User: The target is a bacterial phytanoyl-CoA dioxygenase family protein.

Target sequence: MTPEAVLTHQARVLSQGQRESYFSKGYVVVEAMFGPGELAAIRTVVHEFIERSKQETCSGEVFDLAPGHSADSPRLRRLRRPHQHHPLFWKIASGVLADVAADLVGPDVVFHHSKLNFKWNDGHDQVDWHQDIQFYPNSNYSPVTIGLLL

Starting minibinder: MITKKELKEFKKIFKKILKNLKKELKEEAKKHGKNKAYIIVAPGMDGPGFSLSSIKKKHKKELAEYSDYELDNEDFSDIYGDYELVVTFLS

Predicted structure:
């Protein structure tokens, strides 16, 4: 959908200025509408997954472990598909993030995938990018990726 | 398939956009502190506002996959908290 066509749809959560800024600059930064209590609740859920990861010695279906991960010093690189593992992540993805996507690319957006990345500043290799490449090649869809920085 | 020259041109444009994005995030962090969450949307999207030549129109999928890969691997933790929820939508 063209920017002009997108702008004919009433925005769900973005201002027209934010939408126009995205089209002109190629990016947009939006302050998320989370109060301190909501942010603390989200971080508590993330910390519960970090605690659960202490039982893992290698990467698996749920956790990608960073080098140096142990029960005494848990270090995650990524939580795979957080939307499948806690309802809060699905609520965020299908709520405000979907509304932002619709305001930028049009109302007919479909959820595709989610990841929770951990940025420990340890300088190790990036997350498993092979899945992202396999997922996008030969697709007839145009993916849009939204980051929520917590 | 995208040519090596076309990919190099796109990488240059995309890296400039990421640089500007990081600059804006740093400015917002100075205004509001690091206790806020931010939503970012950056290149890899169909029809973004950056001016691309026929390269984007011809090889849209490959360019989108490259820009999504670069965004997913960017480290914003020096600006905000330690976590990034990344969600991909199709349109």
């Amino acid at each position: 959908m063209t920017p002009e066509a997108v702008l004919t749809h009433q925005a769900r959560v973005l201002s027209q200025g934010q939408r126009e800024s995205y089209f002109s600059k190629g990016y947009v930064v939006v302050e998320a509408m989370f109060g301190p209590g909501e942010l603390a609740a989200i971080r508590t859920v993330v910390h519960e997954f970090i605690e659960r990861s202490k039982q893992e010695t290698c990467s698996g279906e749920v956790f990608d472990l960073a080098p140096g991960h142990s029960a005494d010093s848990p270090r995650l690189r990524r939580l795979r598909r957080p939307h499948q593992h806690h309802p809060l992540f699905w609520k965020i993805a299908s709520g405000v993030l979907a509304d932002v996507a619709a305001d930028l690319v049009g109302p007919d957006v479909v959820f595709h995938h989610s990841k929770l990345n951990f940025k420990w500043n340890d300088g190790h290799d990036q997350v498993d990018w092979h899945q992202d490449i396999q997922f996008y090649p030969n697709s007839n869809y145009s993916p849009v990726t939204i980051g929520l920085l917590l | 398939m995208i040519t090596k020259k076309e990919l190099k041109e796109f990488k240059k444009i995309f890296k400039k956009i990421l640089k500007n994005l990081k600059k804006e995030l740093k400015e917002e962090a100075k205004k509001h502190g690091k206790n806020k969450a931010y939503i970012i949307v950056a290149p890899g999207m169909d029809g973004p506002g950056f001016s691309l030549s026929s390269i984007k129109k011809k090889h849209k999928k490959e360019l989108a996959e490259y820009s999504d890969y670069e965004l997913d691997n960017e480290d914003f933790s020096d600006i905000y908290g330690d976590y990034e929820l990344v969600v991909t939508f199709l349109s």

Reply: Every structure and binding effect here is a prediction, presumably a reasonable guess, and none is measured.

User: The first mutant combines Ala37→Trp, Val41→Phe and Tyr69→Gly in the binder. How does it fare?

Reply: Ala37 has a backbone hydrogen bond to target Ala32, strand residue Val41 nestles among target Tyr22, Val28, Leu104 and Ile146, and Tyr69 has no steady contact. The mutant is predicted to bind more weakly than the start, our baseline. Trp37 loses the bond and Phe41 meets target Trp129 and Gly147 instead, so either may be too bulky.

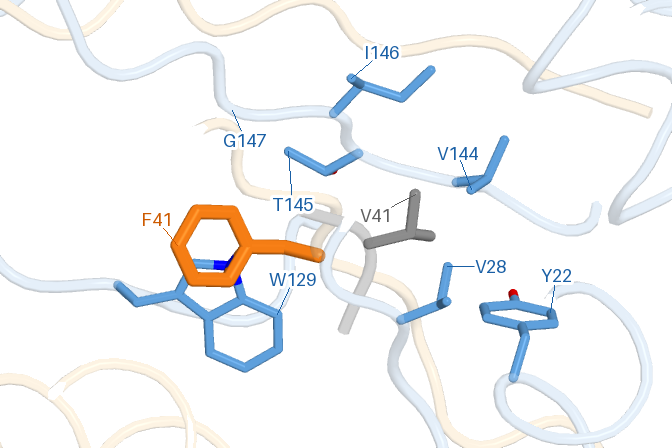
Val41→Phe near target Tyr22, Val28 and Trp129, with the old side chain gray, the new one orange and target residues blue. Throughout, dashed lines are the polar contacts of just the one model drawn; the text goes by what most predictions agree on, which may be fewer bonds.

User: What about Asn35→Asp?

Reply: Asn35, in a loop, grazes target Leu39. The mutant comes out behind in the prediction. Asp35 gains a backbone hydrogen bond to target Arg43, but binder Tyr38 and Ile39 lose some packing, which may outweigh it.

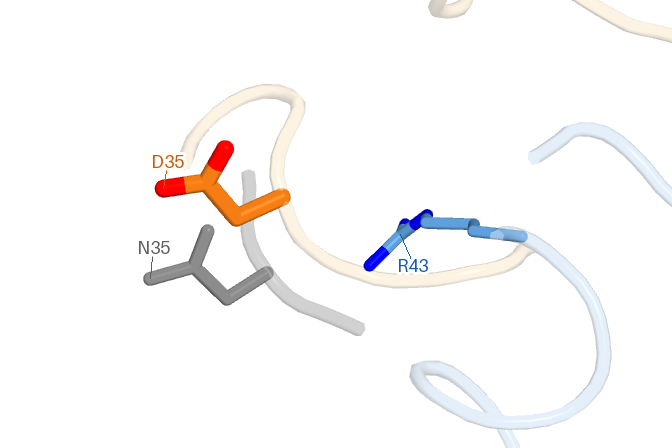
Asn35→Asp beside target Arg43.

User: And Leu71→Phe, Tyr83→Ile and Phe89→Tyr together?

Reply: Leu71 has no steady contact. On the binder's second strand, Tyr83 touches target Val46, Ile50 and Phe118 and hydrogen-bonds to His47, while Phe89 lies among target Leu97, Ala101 and Phe111. A weaker binder is expected. The pose shifts, Ile83 loses target His47 and Ile50, and Tyr89 bonds to target backbone. Its hydroxyl may suit that greasy patch poorly, though no mutation is isolated.

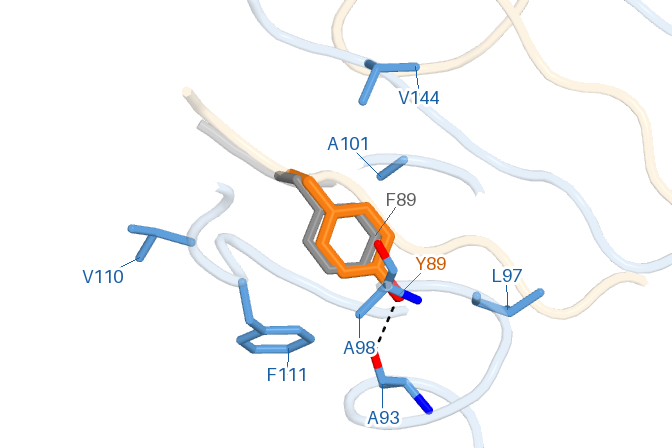
Phe89→Tyr among target Ala93, Leu97 and Phe111.

User: What do Ala37→Ile, Val41→Asn and Tyr69→Met do?

Reply: Ala37 holds target Ala32 and Phe34, Val41 sits in its hydrophobic cluster, and Tyr69 has no regular partner. Predicted binding is weaker. In a shifted pose, Ile37 loses the backbone bond and Asn41 makes no steady contact, perhaps because an amide is too polar there.

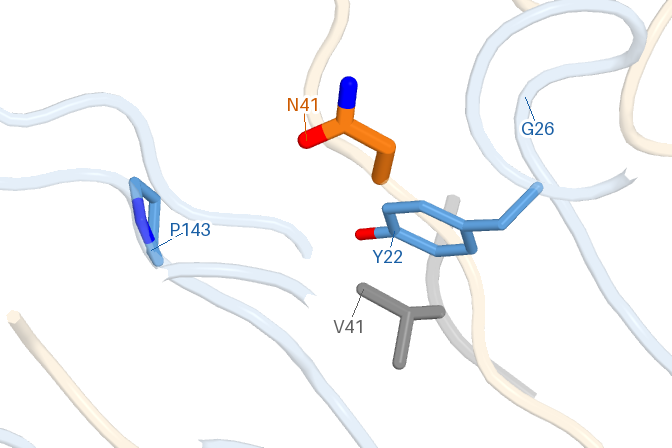
Val41→Asn with target Tyr22, Gly26 and Pro143.

User: How about Leu21→Phe, Tyr38→Asp and Val41→Leu?

Reply: Helix residue Leu21 touches target Tyr27, Tyr38 lies against target Val29 and Glu31, and Val41 occupies its cluster. This mutant falls behind in the prediction. Phe21 gains packing, but Leu41 loses target Tyr22 and Leu104, and Asp38 puts a negative charge beside target Glu31. Either could contribute.

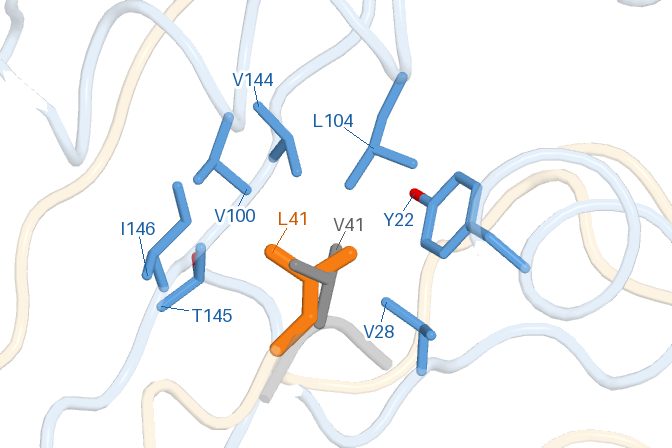
Val41→Leu near target Tyr22, Val28 and Ile146.

User: What happens with Gly44→Phe?

Reply: Gly44, in the loop after the first strand, only brushes target Pro143. The mutant is predicted to bind more tightly and becomes the baseline. Phe44 rests against target Tyr22 and Val144, with a backbone hydrogen bond to Tyr22. The ring probably covers hydrophobic surface that glycine leaves bare.

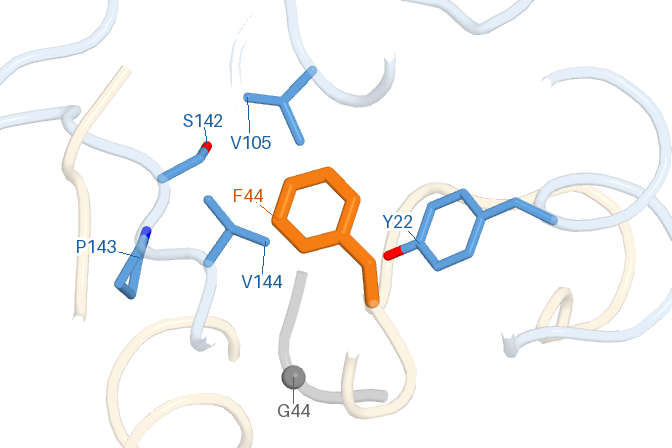
Gly44→Phe near target Tyr22, Pro143 and Val144.

User: And Pro48→Ala?

Reply: Pro48, further along that loop, leans on target Phe23. Predicted binding is about the same, so the baseline stays. Ala48 touches both target Tyr22 and Phe23, suggesting the proline ring is dispensable.

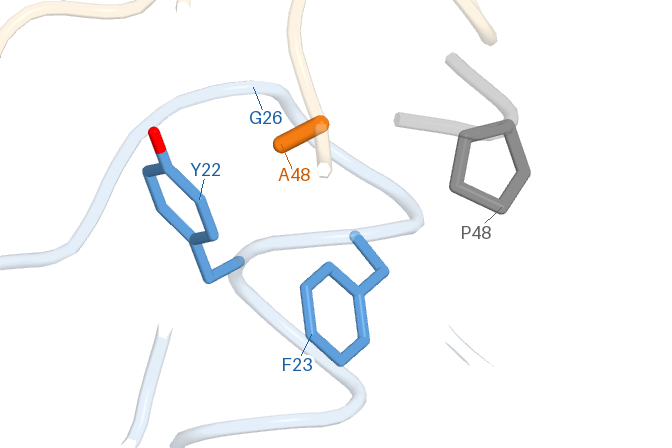
Pro48→Ala beside target Tyr22 and Phe23.

User: What does Ala42→Met do?

Reply: Ala42, on the first strand, skims target Tyr22, Gly26 and Thr145. The mutant comes out level in the prediction and is not kept. Met42 also makes only glancing contacts, so its length seems to add little.

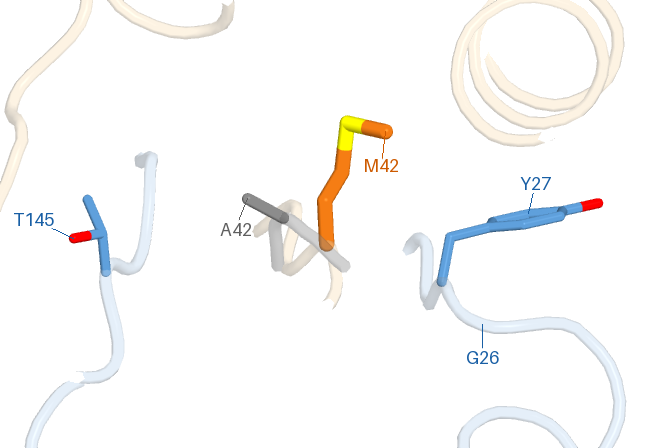
Ala42→Met near target Gly26, Tyr27 and Thr145.

User: How about Pro43→Gly?

Reply: Loop residue Pro43 lightly touches target Tyr22 and Gly26. A far weaker binder is expected, and no reliable pose emerges. Glycine may loosen the loop, but there are no trustworthy contacts to test that idea against.

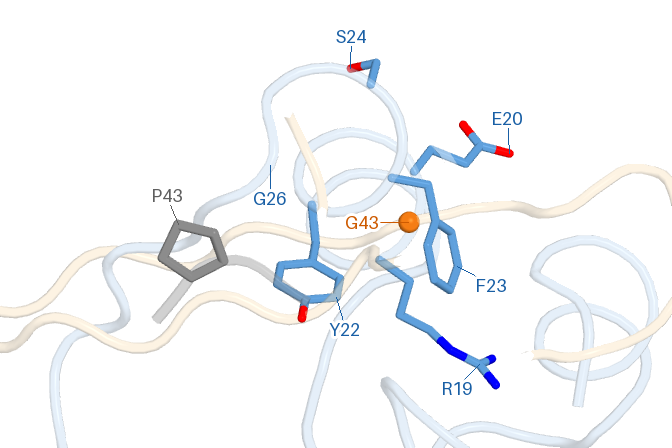
Pro43→Gly, overlaid on the baseline pose, with target Tyr22, Phe23 and Gly26.

User: What if Pro43→Gly comes with Pro48→Ala and Leu90→Phe?

Reply: Pro43 grazes target Tyr22 and Gly26, Pro48 meets target Phe23, and Leu90, on the second strand, contacts target His112, Tyr141 and Pro143. The mutant comes out ahead in the prediction, and all three mutations join the baseline. Gly43 forms a backbone hydrogen bond with target Gly26, and Phe90 adds target Tyr136. Aromatic packing plausibly helps, since neither loop mutation helps alone, but Phe90 is not isolated and the loop changes may cooperate.

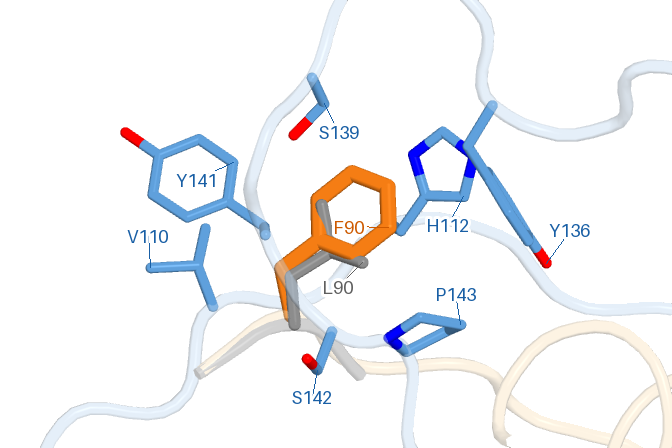
Leu90→Phe among target His112, Tyr136 and Tyr141.

User: And Glu24→Met?

Reply: Glu24, on the first helix, hydrogen-bonds to target Tyr27 and lies against it and Val29. The mutant is predicted to bind far more weakly, with no dependable placement. Methionine cannot replace the carboxylate's hydrogen bond, which may be the reason.

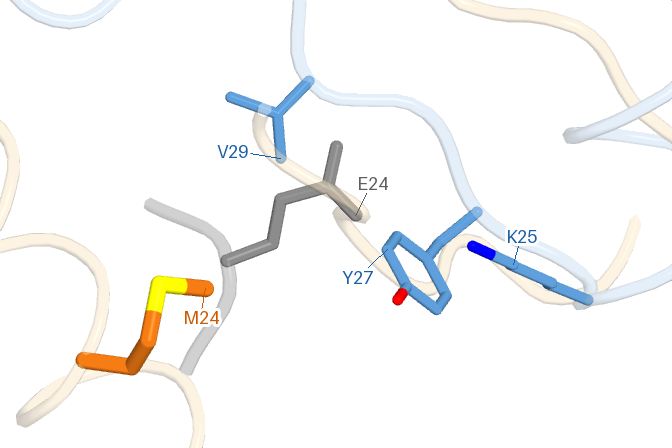
Glu24→Met, overlaid on the baseline pose, with target Tyr27 and Val29.

User: What about Ala42→Phe?

Reply: Ala42 now brushes target Tyr22, Gly26 and Tyr27. This mutant lands far behind in the prediction, and its pose is uncertain. A rigid ring may not fit where flexible methionine does, although the neighboring loop also differs between those baselines.

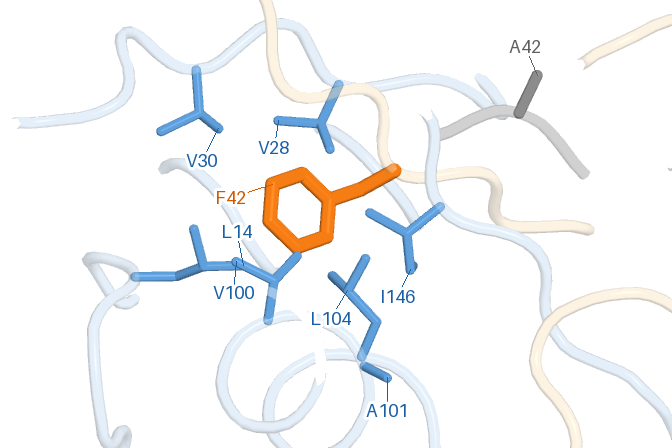
Ala42→Phe, overlaid on the baseline pose, with target Val28, Leu104 and Ile146.

User: How do Ala37→Asp, Ile39→Ala and Phe89→Glu fare?

Reply: Ala37 touches target Phe34, Ile39 meets target Ala32, Leu97 and Val100, and binder Phe89 fills the patch around target Phe111. Predicted binding is far weaker. The pose changes, Ala39 moves to target Met33 and Leu148, and Glu89 has no steady contact. Lost hydrophobic packing is a likely cause, though the blame cannot be divided.

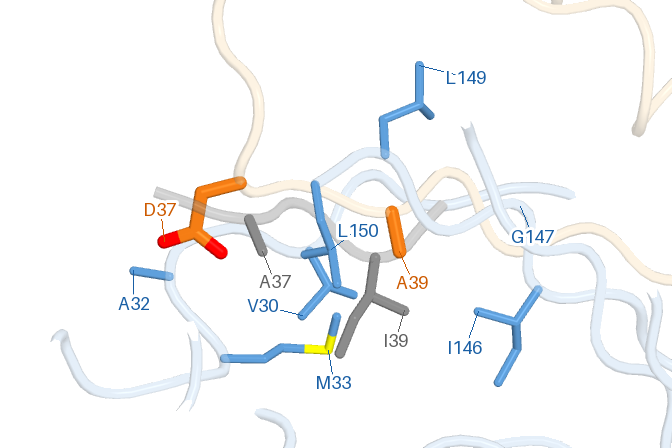
Ile39→Ala and Ala37→Asp near target Val30, Ala32 and Met33.

User: And Leu85→Glu?

Reply: Leu85, on the second strand, contacts the target's Phe89, Ile92, Leu116 and Leu148. Binding is predicted to be roughly unchanged, and leucine stays. Glu85 loses that packing but retains the backbone bond to target Leu148. The contacts do not explain why this costs so little.

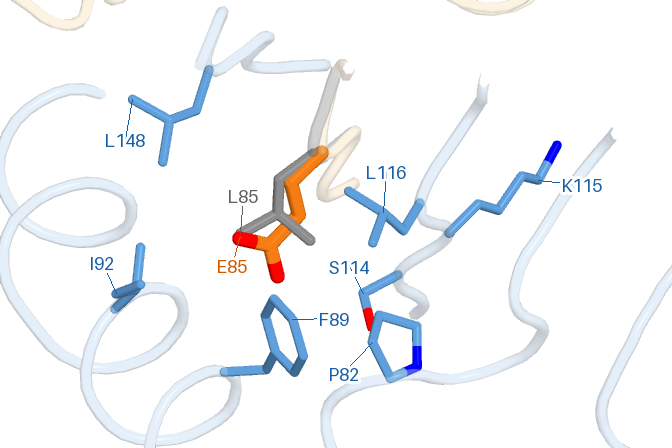
Leu85→Glu near target Phe89, Ile92 and Leu148.

User: What does Ile39→Asn do?

Reply: Ile39 pairs its backbone with target Val30 and sets its side chain against target Ala32, Leu97 and Val100. The mutant is expected to be a far weaker binder. Asn39 bonds instead to the backbone of target Ala32, Met33 and Phe34, suggesting that a polar side chain pulls the strand out of register.

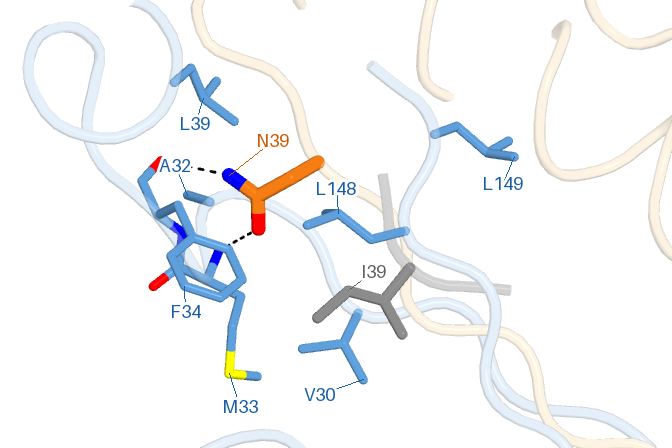
Ile39→Asn with target Ala32, Met33 and Phe34.

User: How about Leu52→Lys?

Reply: Leu52 sits in a loop without steady target contact. The mutant is predicted to bind more tightly and becomes the baseline. Lys52 has no steady partner either, so the contacts leave the gain unexplained.

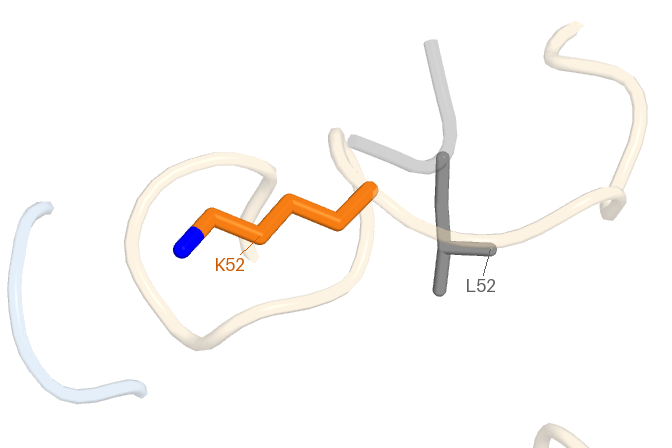
Leu52→Lys, with no target residue close enough to draw.

User: And Ile40→Leu?

Reply: Ile40, on the first strand, touches target Val29, Gly147 and Leu149. The mutant comes out behind in the prediction. Leu40 keeps the backbone bond to target Gly147 but loses the packing there. Isoleucine's branch near the backbone probably suits a strand better.

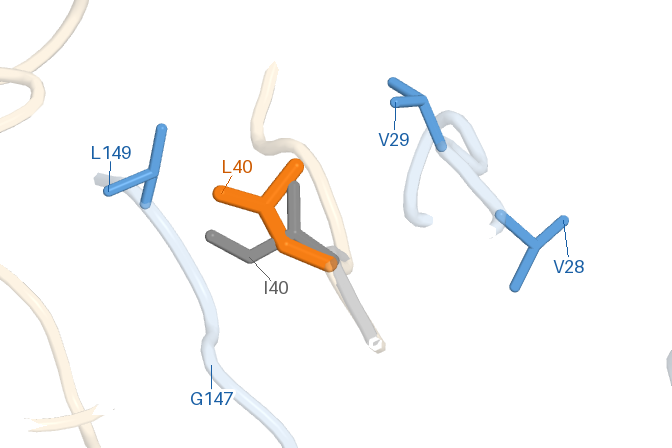
Ile40→Leu among target Val29, Gly147 and Leu149.

User: What happens with Glu24→Gln, Asp72→Ser and Phe89→Pro?

Reply: Glu24 bonds to target Tyr27, Asp72 on the second helix forms a salt bridge with target Lys115 and bonds to Asn117, and binder Phe89 supplies hydrophobic packing and a backbone bond to target Val144. Far weaker binding is predicted, without a credible pose. Proline lacks a backbone NH and may break the strand pairing, but the lost charges could also matter.

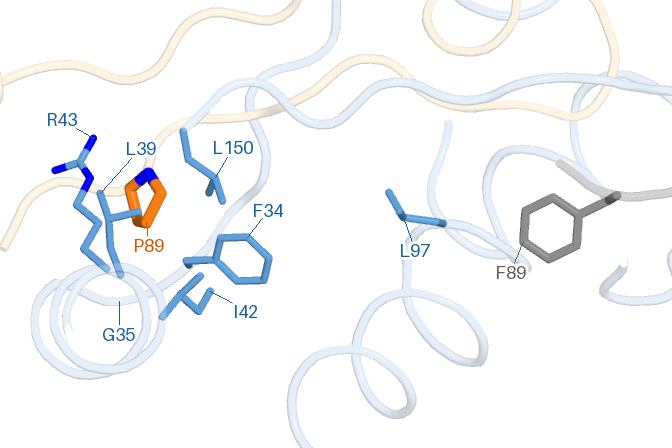
Phe89→Pro, overlaid on the baseline pose, with target Phe34, Leu39 and Leu97.

User: Which design is best overall, and what does this target want?

Reply: The best carries Pro43→Gly, Gly44→Phe, Pro48→Ala, Leu52→Lys and Leu90→Phe, and is predicted to bind far more tightly than the start.

Its sequence: MITKKELKEFKKIFKKILKNLKKELKEEAKKHGKNKAYIIVAGFMDGAGFSKSSIKKKHKKELAEYSDYELDNEDFSDIYGDYELVVTFFS

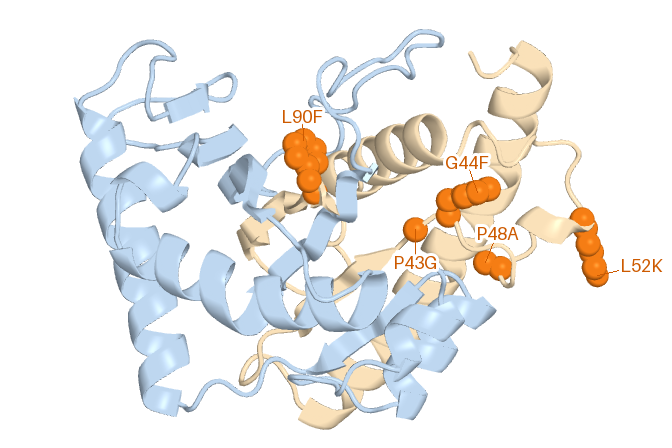
The final complex, with the target pale blue, the binder pale orange and side chains that differ from the start as orange spheres.

The predictions favor two binder strands that pair with the target's backbone and present hydrophobic side chains. On the first, single mutations support isoleucine at 39 and 40. Combined mutations point less firmly to small Ala37, compact Val41 and aromatic Tyr83, Phe89 and Phe90. From the helices, Glu24 appears important for holding target Tyr27, and Asp72 pairs with target Lys115, though its own contribution is untested.

In the loop, the predictions favor Phe44 and Lys52, although neither has steady target contact in the final complex, and Gly43 only alongside Ala48 and Phe90. They argue against a polar residue at 39, a large ring at 42 and methionine at 24, and more tentatively against replacing Val41 or putting a charge or proline at 89.